Biochemist: What is the target, and where does the binder sit?

Structural biologist: It is a four helix bundle protein from Weeksellaceae, possibly one domain of a larger chain. The binder, a nanobody, covers a loop and the helices beside it. Nothing here is measured: structures and outcomes alike come from computational prediction.

Biochemist: The target sequence is: MNKIKINLDKSNLNAIVYILMNFEIPVEASNFAFKALLSICEDVCIKLEKKAITERKNTKNFNISLKYFEAFALENVLRLFLDQNNEEHYILNSARLVANQINAKL

The starting nanobody is: QVQLVETGGGLVQTGGSLRLSCKASGRTSSILSIGWFRQAPGKERDFVAKIKWITRTTTYADSVKGRFTISRDNASNMVYLLMNNLKPEDTAVYYCAAARRLAYDNNDPENFAYWGQGTQVTVSS

Predicted structure:
Amino acid sequence: MNKIKINLDKSNLNAIVYILMNFEIPVEASNFAFKALLSICEDVCIKLEKKAITERKNTKNFNISLKYFEAFALENVLRLFLDQNNEEHYILNSARLVANQINAKL
Amino acid sequence: QVQLVETGGGLVQTGGSLRLSCKASGRTSSILSIGWFRQAPGKERDFVAKIKWITRTTTYADSVKGRFTISRDNASNMVYLLMNNLKPEDTAVYYCAAARRLAYDNNDPENFAYWGQGTQVTVSS
């Protein structure tokens, strides 16, 4: 499977990391397939945290490359977060930006 | 890998107090929350309290609300459970447990990936 590239700035990346560090998954979303995606997304969280440190002084947009299943898992978790939070603010806009980029390239 | 070590258990009279401590070590950046469970002989592990690692948001079982306080020291990997107004039904082995990121929001023991060895709390009549 080809890799998926997402383009974002450090503020978008920091918002995604914040979501992944603090979002508790609603038990109502539990199913066998989603548990597998959560396991993959734990590894994605580590990758994104490291990238956020690397890019902490970068004022330009940059790419992050994800394996197909990593991108799929990330989008699914971000969509679940967005379903639970429907107000307009920067963190939600960053989640939409990243989820929409992934979806367009899957 | 996260390791958890509990201390502070013991024997106390009804109405007394104890403070349990949990030291987390290893890859603590992966922790979503740290909590306490307790298990009486022949019973399942019951949720007591948890604290989110980053936000410090706390959750308590109904049976301990107003009596128990969970806290985390700011710059340390220590989590505390202050238990006041102890009752005989609080007698159990108390376990410190850590949930990894993206755990479910219910307080099921299965959502906690790392466990300490347990410390005995005995509340006498």
């Amino acid at each position: 499977m080809n890799k998926i590239k997402i383009n974002l700035d450090k503020s978008n990346l920091n918002a995604i990391v914040y979501i992944l560090m603090n979002f508790e998954i609603p038990v109502e979303a539990s199913n066998f397939a989603f548990k597998a995606l959560l396991s993959i997304c734990e590894d994605v969280c580590i990758k994104l945290e490291k990238k956020a440190i690397t890019e902490r002084k970068n004022t330009k947009n940059f790419n992050i490359s994800l394996k197909y299943f990593e991108a799929f898992a990330l989008e699914n978790v971000l969509r679940l977060f967005l379903d639970q939070n429907n107000e307009e603010h920067y963190i939600l806009n960053s989640a939409r930006l990243v989820a929409n980029q992934i979806n367009a390239k899957l | 890998q996260v390791q958890l070590v509990e201390t502070g258990g013991g024997l106390v009279q009804t109405g007394g107090s104890l403070r349990l401590s949990c030291k987390a070590s290893g890859r603590t950046s992966s922790i979503l929350s740290i909590g306490w469970f307790r298990q009486a002989p022949g019973k399942e592990r019951d949720f007591v309290a948890k604290i989110k690692w980053i936000t410090r948001t706390t959750t308590y079982a109904d049976s301990v609300k107003g009596r128990f306080t969970i806290s985390r020291d700011n710059a340390s990997n220590m989590v505390y459970l202050l238990m006041n107004n102890l009752k005989p039904e609080d007698t159990a082995v108390y376990y410190c447990a850590a949930a990894r990121r993206l755990a479910y929001d219910n307080n099921d023991p299965e959502n906690f990936a790392y466990w300490g060895q347990g410390t005995q709390v005995t509340v006498s009549s």

Numbering runs sequentially along each chain, with no antibody scheme. How do they meet?

Structural biologist: The binder's CDR3 runs along the target's loop around I25 and reaches the helix bearing E42, while CDR1 and CDR2 sit near target M21, N22 and E24. Each candidate is compared with the template, the best design so far.

Biochemist: The first substitution is N106E, in CDR3, where the asparagine rests against target V27. Does it leave predicted binding unchanged?

Structural biologist: No, it falls sharply, and no reliable complex emerges. A charged carboxylate is probably a poor neighbor for valine on this acidic loop.

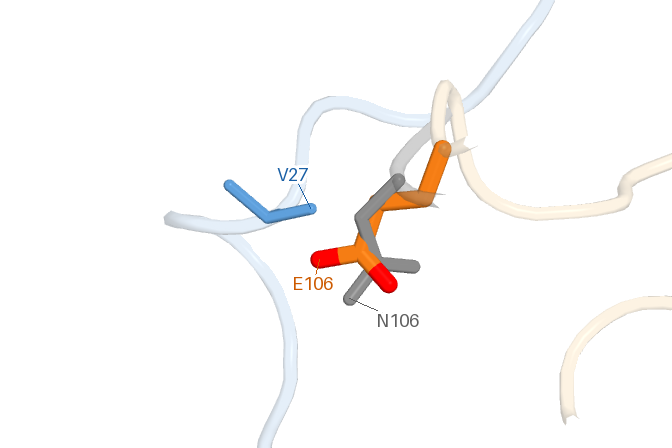
N106E beside target V27, with the old side chain in gray, the new one in orange and target residues in blue. The close-ups each come from a single predicted structure, whose polar contacts are dashed; some don't hold up in repeat predictions, and the text doesn't count them.

Biochemist: Binder L102, in CDR3, lies against target I25, C41 and E42. Is the L102I variant predicted to bind worse than the template?

Structural biologist: Yes, far worse, with no dependable placement. Isoleucine is just as hydrophobic but branches closer to the backbone, so this site seems to select for shape.

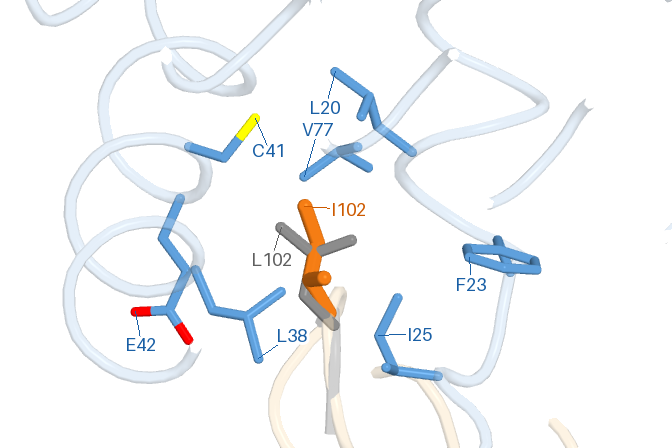
L102I among target L20, F23, I25, L38, C41, E42 and V77.

Biochemist: Next door, binder R101 touches target M21 and C45 and forms a salt bridge with E49. Does R101P leave the computed affinity intact?

Structural biologist: It actually increases, and this becomes the template. Proline keeps M21 but gives up the other contacts. Binder L102 now reaches target L20, and binder I54 shifts from M21 to N22. Stiffening CDR3 may be worth more than the salt bridge.

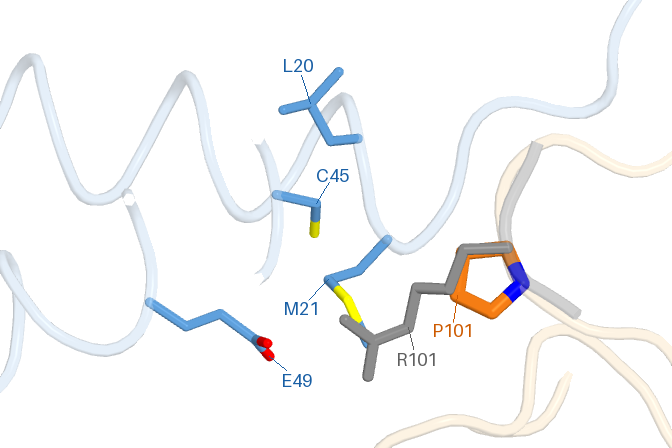
R101P with target L20, M21, C45 and E49.

Biochemist: In CDR1, L32 leans on target N22 and E24. Would L32N make the modelled binding worse or better?

Structural biologist: Worse. Asparagine hydrogen-bonds to the backbone of target M21, but leucine's packing goes, as does binder D105's contact with E24. The new bond apparently doesn't cover those losses.

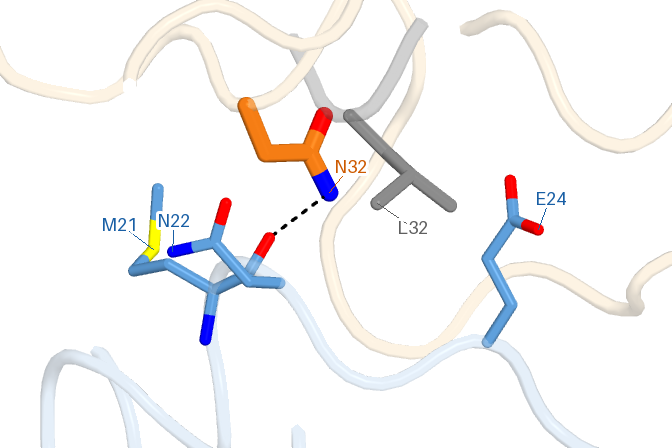
L32N near target M21, N22 and E24.

Biochemist: In this template, CDR3's R100 only grazes target E42. Weaker or stronger in the prediction: the binder with R100H?

Structural biologist: Much weaker, with no trustworthy pose. So light a contact hardly explains that, though arginine's charge may matter near the glutamate.

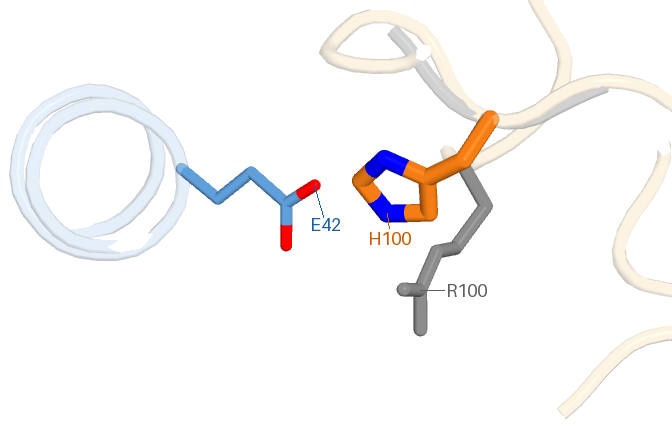
R100H, laid onto the earlier design's pose, near target E42.

Biochemist: CDR3's D105 lies along target E24, I25 and P26, hydrogen-bonds to the backbones of I25 and V27, and sits near the like-charged E28. Is binding expected to stay unchanged with D105Y?

Structural biologist: No, it drops steeply. Tyrosine keeps the E24 contact and the backbone bond to I25 but loses the rest, and binder L102 comes off I25. The ring may be too bulky here.

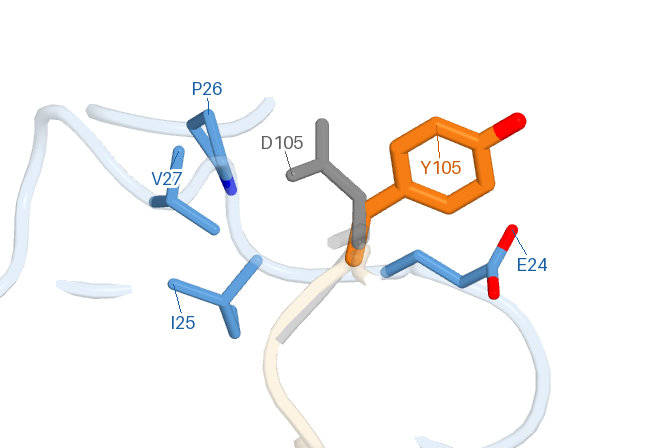
D105Y alongside target E24, I25, P26 and V27.

Biochemist: K50, in CDR2, forms a salt bridge with target E24. Is K50P a worse binder than the template in the model?

Structural biologist: Yes, by a wide margin, and it finds no convincing position. Proline removes the charge and may also distort the nanobody's strand; the two effects can't be separated.

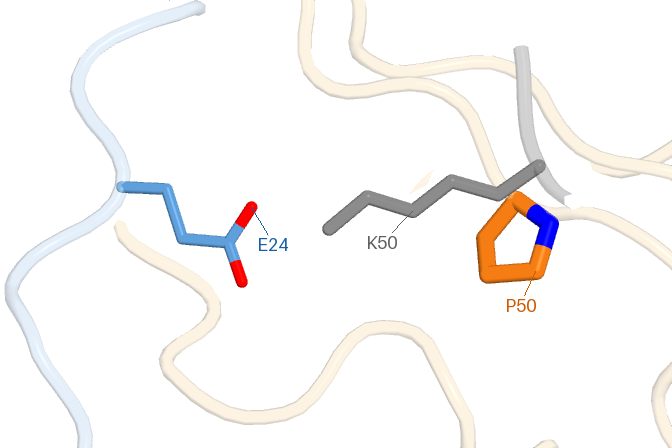
K50P facing target E24.

Biochemist: Now L32S/Y104I/D105A. Binder L32 touches target N22 and E24, D105 follows the loop from E24 to V27, and CDR3's Y104 lies against I25, S30, K35 and L38. Does predicted affinity survive?

Structural biologist: No, it drops a long way. S32 just brushes M21, I104 touches I25, V27 and S30 but misses K35 and L38, and A105 retains only E24 and the backbone bond to I25. Binder T55 gains target Y18 and L102 gains L38, while I54 loses N22. Smaller side chains probably underfill the interface, but no single substitution can be blamed.

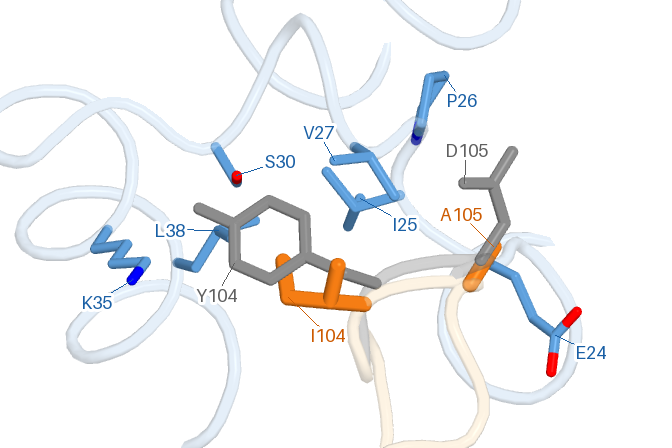
Y104I/D105A with target E24, I25, P26, V27, S30, K35 and L38.

Biochemist: CDR3's A103 makes a backbone-to-backbone hydrogen bond with target I25. Would A103G be expected to hurt binding or help it?

Structural biologist: Hurt it badly; the complex can't be placed with confidence. Glycine could make the same bond, so its flexibility may be the trouble.

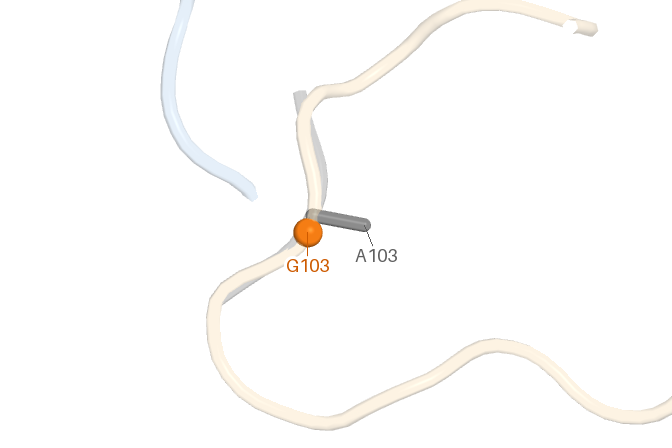
A103G, with no target residue close enough to be drawn.

Biochemist: Back to binder L32, on target N22 and E24. Is L32P predicted to be weaker or stronger?

Structural biologist: Weaker. Proline touches M21 instead, and binder I54 loses N22. As with asparagine, giving up leucine's packing seems to cost more than the new contact returns.

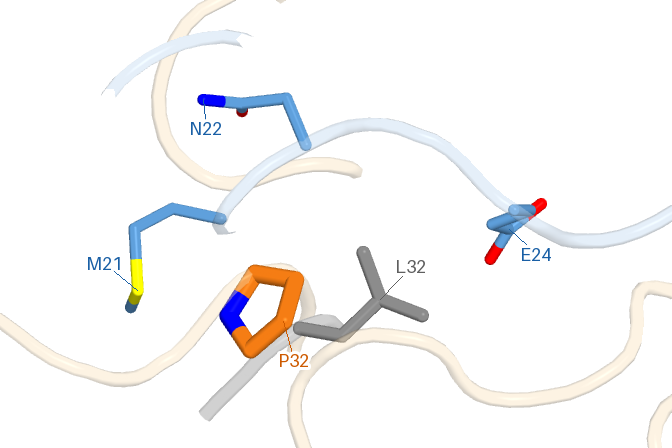
L32P near target M21, N22 and E24.

Biochemist: Consider S29F/K52N/N106V. CDR1's S29 skims target M21, CDR2's K52 bonds to the N22 backbone and lies against E24, and N106 touches V27. Is computed binding unchanged?

Structural biologist: No, it goes down heavily, leaving no credible pose. Losing a lysine beside E24 is a plausible cause, but either of the other substitutions could be responsible.

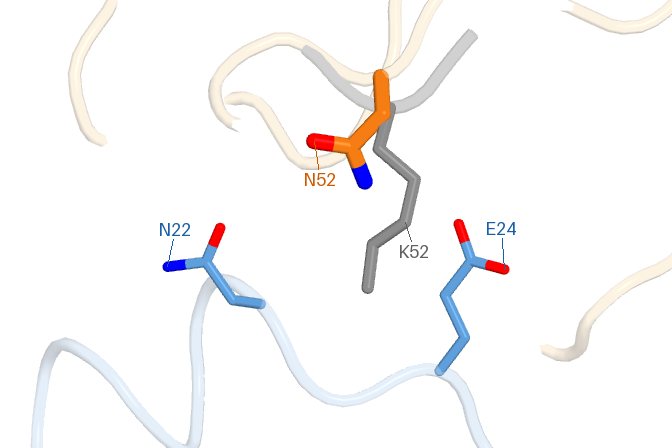
K52N with target N22 and E24.

Biochemist: Binder R100 again, at the edge of target E42. Does the R100Y variant look worse than the template?

Structural biologist: Yes, predicted binding is worse, though the loss is smaller than with histidine. Tyrosine makes no consistent target contact. Both rings lack arginine's reach and dependable charge, which may explain the direction, but the contacts don't explain the difference between them.

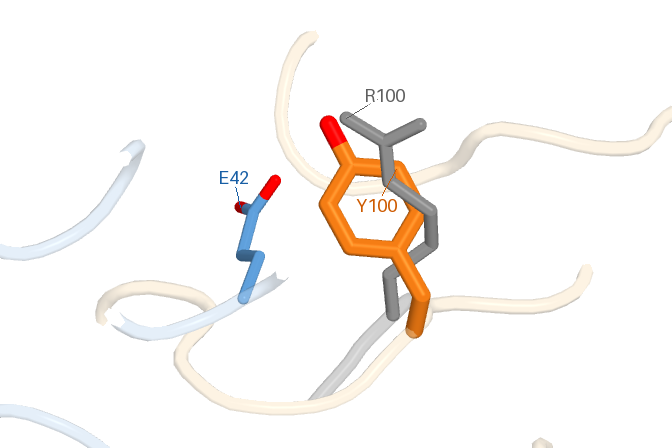
R100Y near target E42.

Biochemist: What about D105I, replacing the binder aspartate that follows target E24 to V27, close to E28? Is the expected affinity intact?

Structural biologist: It rises, so D105I joins R101P in the template. Isoleucine lies against E24 and I25 and keeps the backbone bond to I25, though it loses P26 and V27. Binder K52 gains a salt bridge with E24, and Y104 gains P26 and a hydrogen bond to the A29 backbone. Removing a negative charge probably helps, but tyrosine does that too, so a compact hydrophobic shape seems to matter as well.

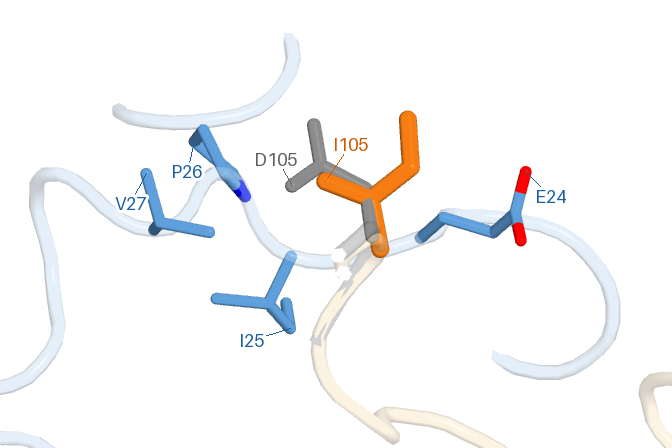
D105I alongside target E24, I25, P26 and V27.

Biochemist: Next is L32N/S33K/T55D. Binder L32 touches target N22 and E24, its neighbor S33 has no regular contact, and CDR2's T55 lightly meets Y18 and N22. Would modelled binding get worse or better?

Structural biologist: Better, and all three enter the template. N32 hydrogen-bonds to the backbones of M21 and F23, K33 forms a salt bridge with E24, and D55 rests against N22 and hydrogen-bonds to it. Binder I54 also regains M21. These polar partners seem well matched, but the credit belongs to the set. L32N alone was a loss on the earlier template, so its value may depend on context.

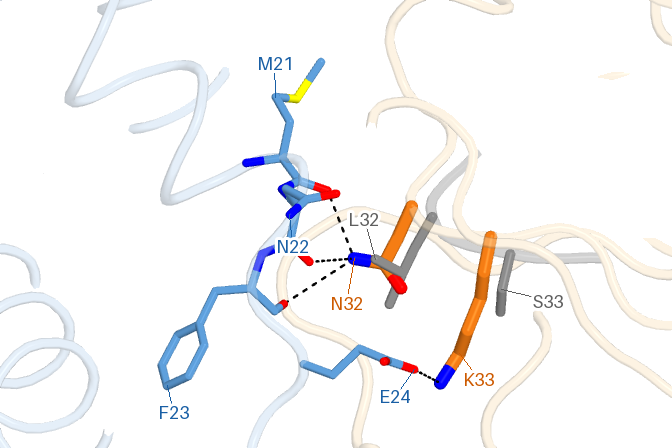
L32N/S33K with target M21, N22, F23 and E24.

Biochemist: The binder's new D55 is held against target N22 by that hydrogen bond. Weaker or stronger with D55E?

Structural biologist: Weaker, in the prediction. Glutamate still touches N22 but bonds to Y18 instead. The charge is the same, so the extra length probably carries it past the better partner.

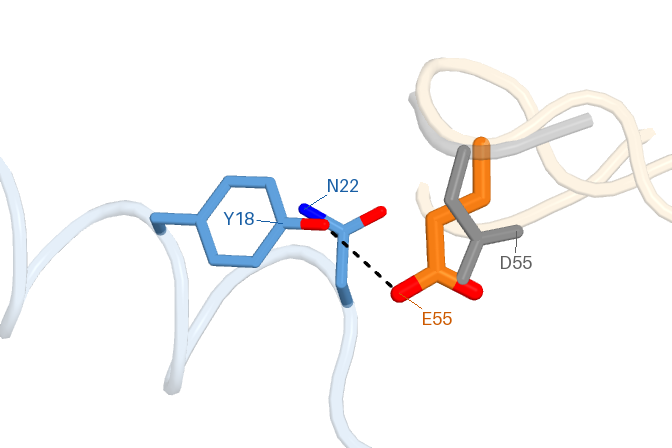
D55E between target Y18 and N22.

Biochemist: Binder A103 pairs its backbone with target I25. Does A103Y leave predicted binding as it is?

Structural biologist: No, it plunges, and no reliable arrangement is found. The ring probably lacks room. Taken with glycine, this suggests the position needs something small that still restrains the backbone.

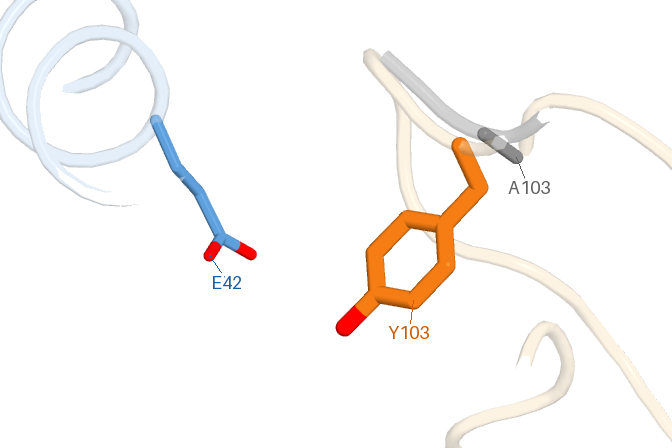
A103Y near target E42.

Biochemist: And D55H, replacing the binder aspartate bonded to target N22? Is it computed to bind worse than the template?

Structural biologist: Yes, worse. Histidine makes only glancing contact with Y18 and N22, and binder I54 loses M21. Both replacements forfeit the hydrogen bond to N22, which suggests aspartate's geometry suits this spot.

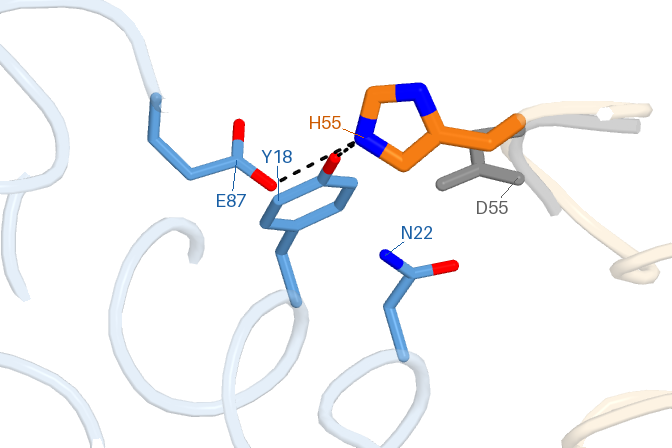
D55H with target Y18, N22 and E87.

Biochemist: Which design is best overall?

Structural biologist: The one carrying L32N/S33K/T55D/R101P/D105I. It is predicted to bind far better than the starting nanobody, with a confidently modelled interface.

Its sequence is: QVQLVETGGGLVQTGGSLRLSCKASGRTSSINKIGWFRQAPGKERDFVAKIKWIDRTTTYADSVKGRFTISRDNASNMVYLLMNNLKPEDTAVYYCAAARPLAYINNDPENFAYWGQGTQVTVSS

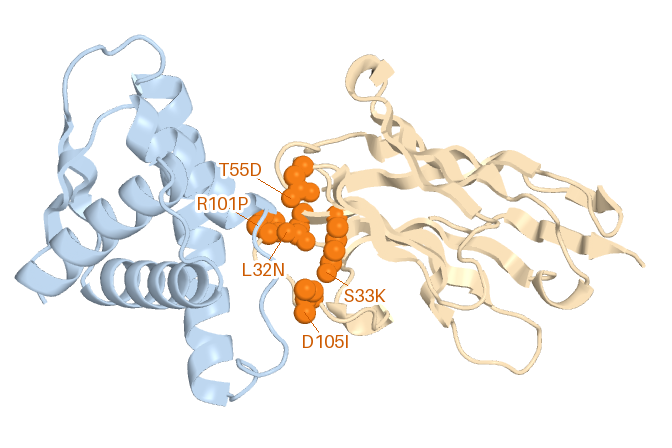
The whole final complex, with the target in pale blue, the binder in pale orange and side chains that differ from the start as orange spheres.

Biochemist: So what does this target want from a binder?

Structural biologist: The predictions favor a CDR3 that fits closely along the target's loop, with the backbones of binder residues 103 and 105 bonded to I25. That means proline at 101 against M21 and C45, leucine at 102 among L20, I25, L38 and C41, alanine at 103 and isoleucine at 105. Y104 spans the loop and the helix at K35 and L38, and N106 rests on V27.

Around that core, they favor positive charge facing the target's glutamates: binder K33, K50 and K52 at E24, and R100 at E42. In the final model, CDR1's R27 and S29 also engage target E49. Short polar side chains suit the stretch from M21 to F23, with aspartate at binder position 55 and asparagine at 32, the latter favored only alongside K33, D55 and I105.

They disfavor aromatic rings at binder positions 55, 100, 103 and 105, glycine at 103, proline at 32 or 50, and glutamate at 106. Even conservative swaps, L102I and D55E, lower predicted binding, so shape and length appear to count as much as chemical class.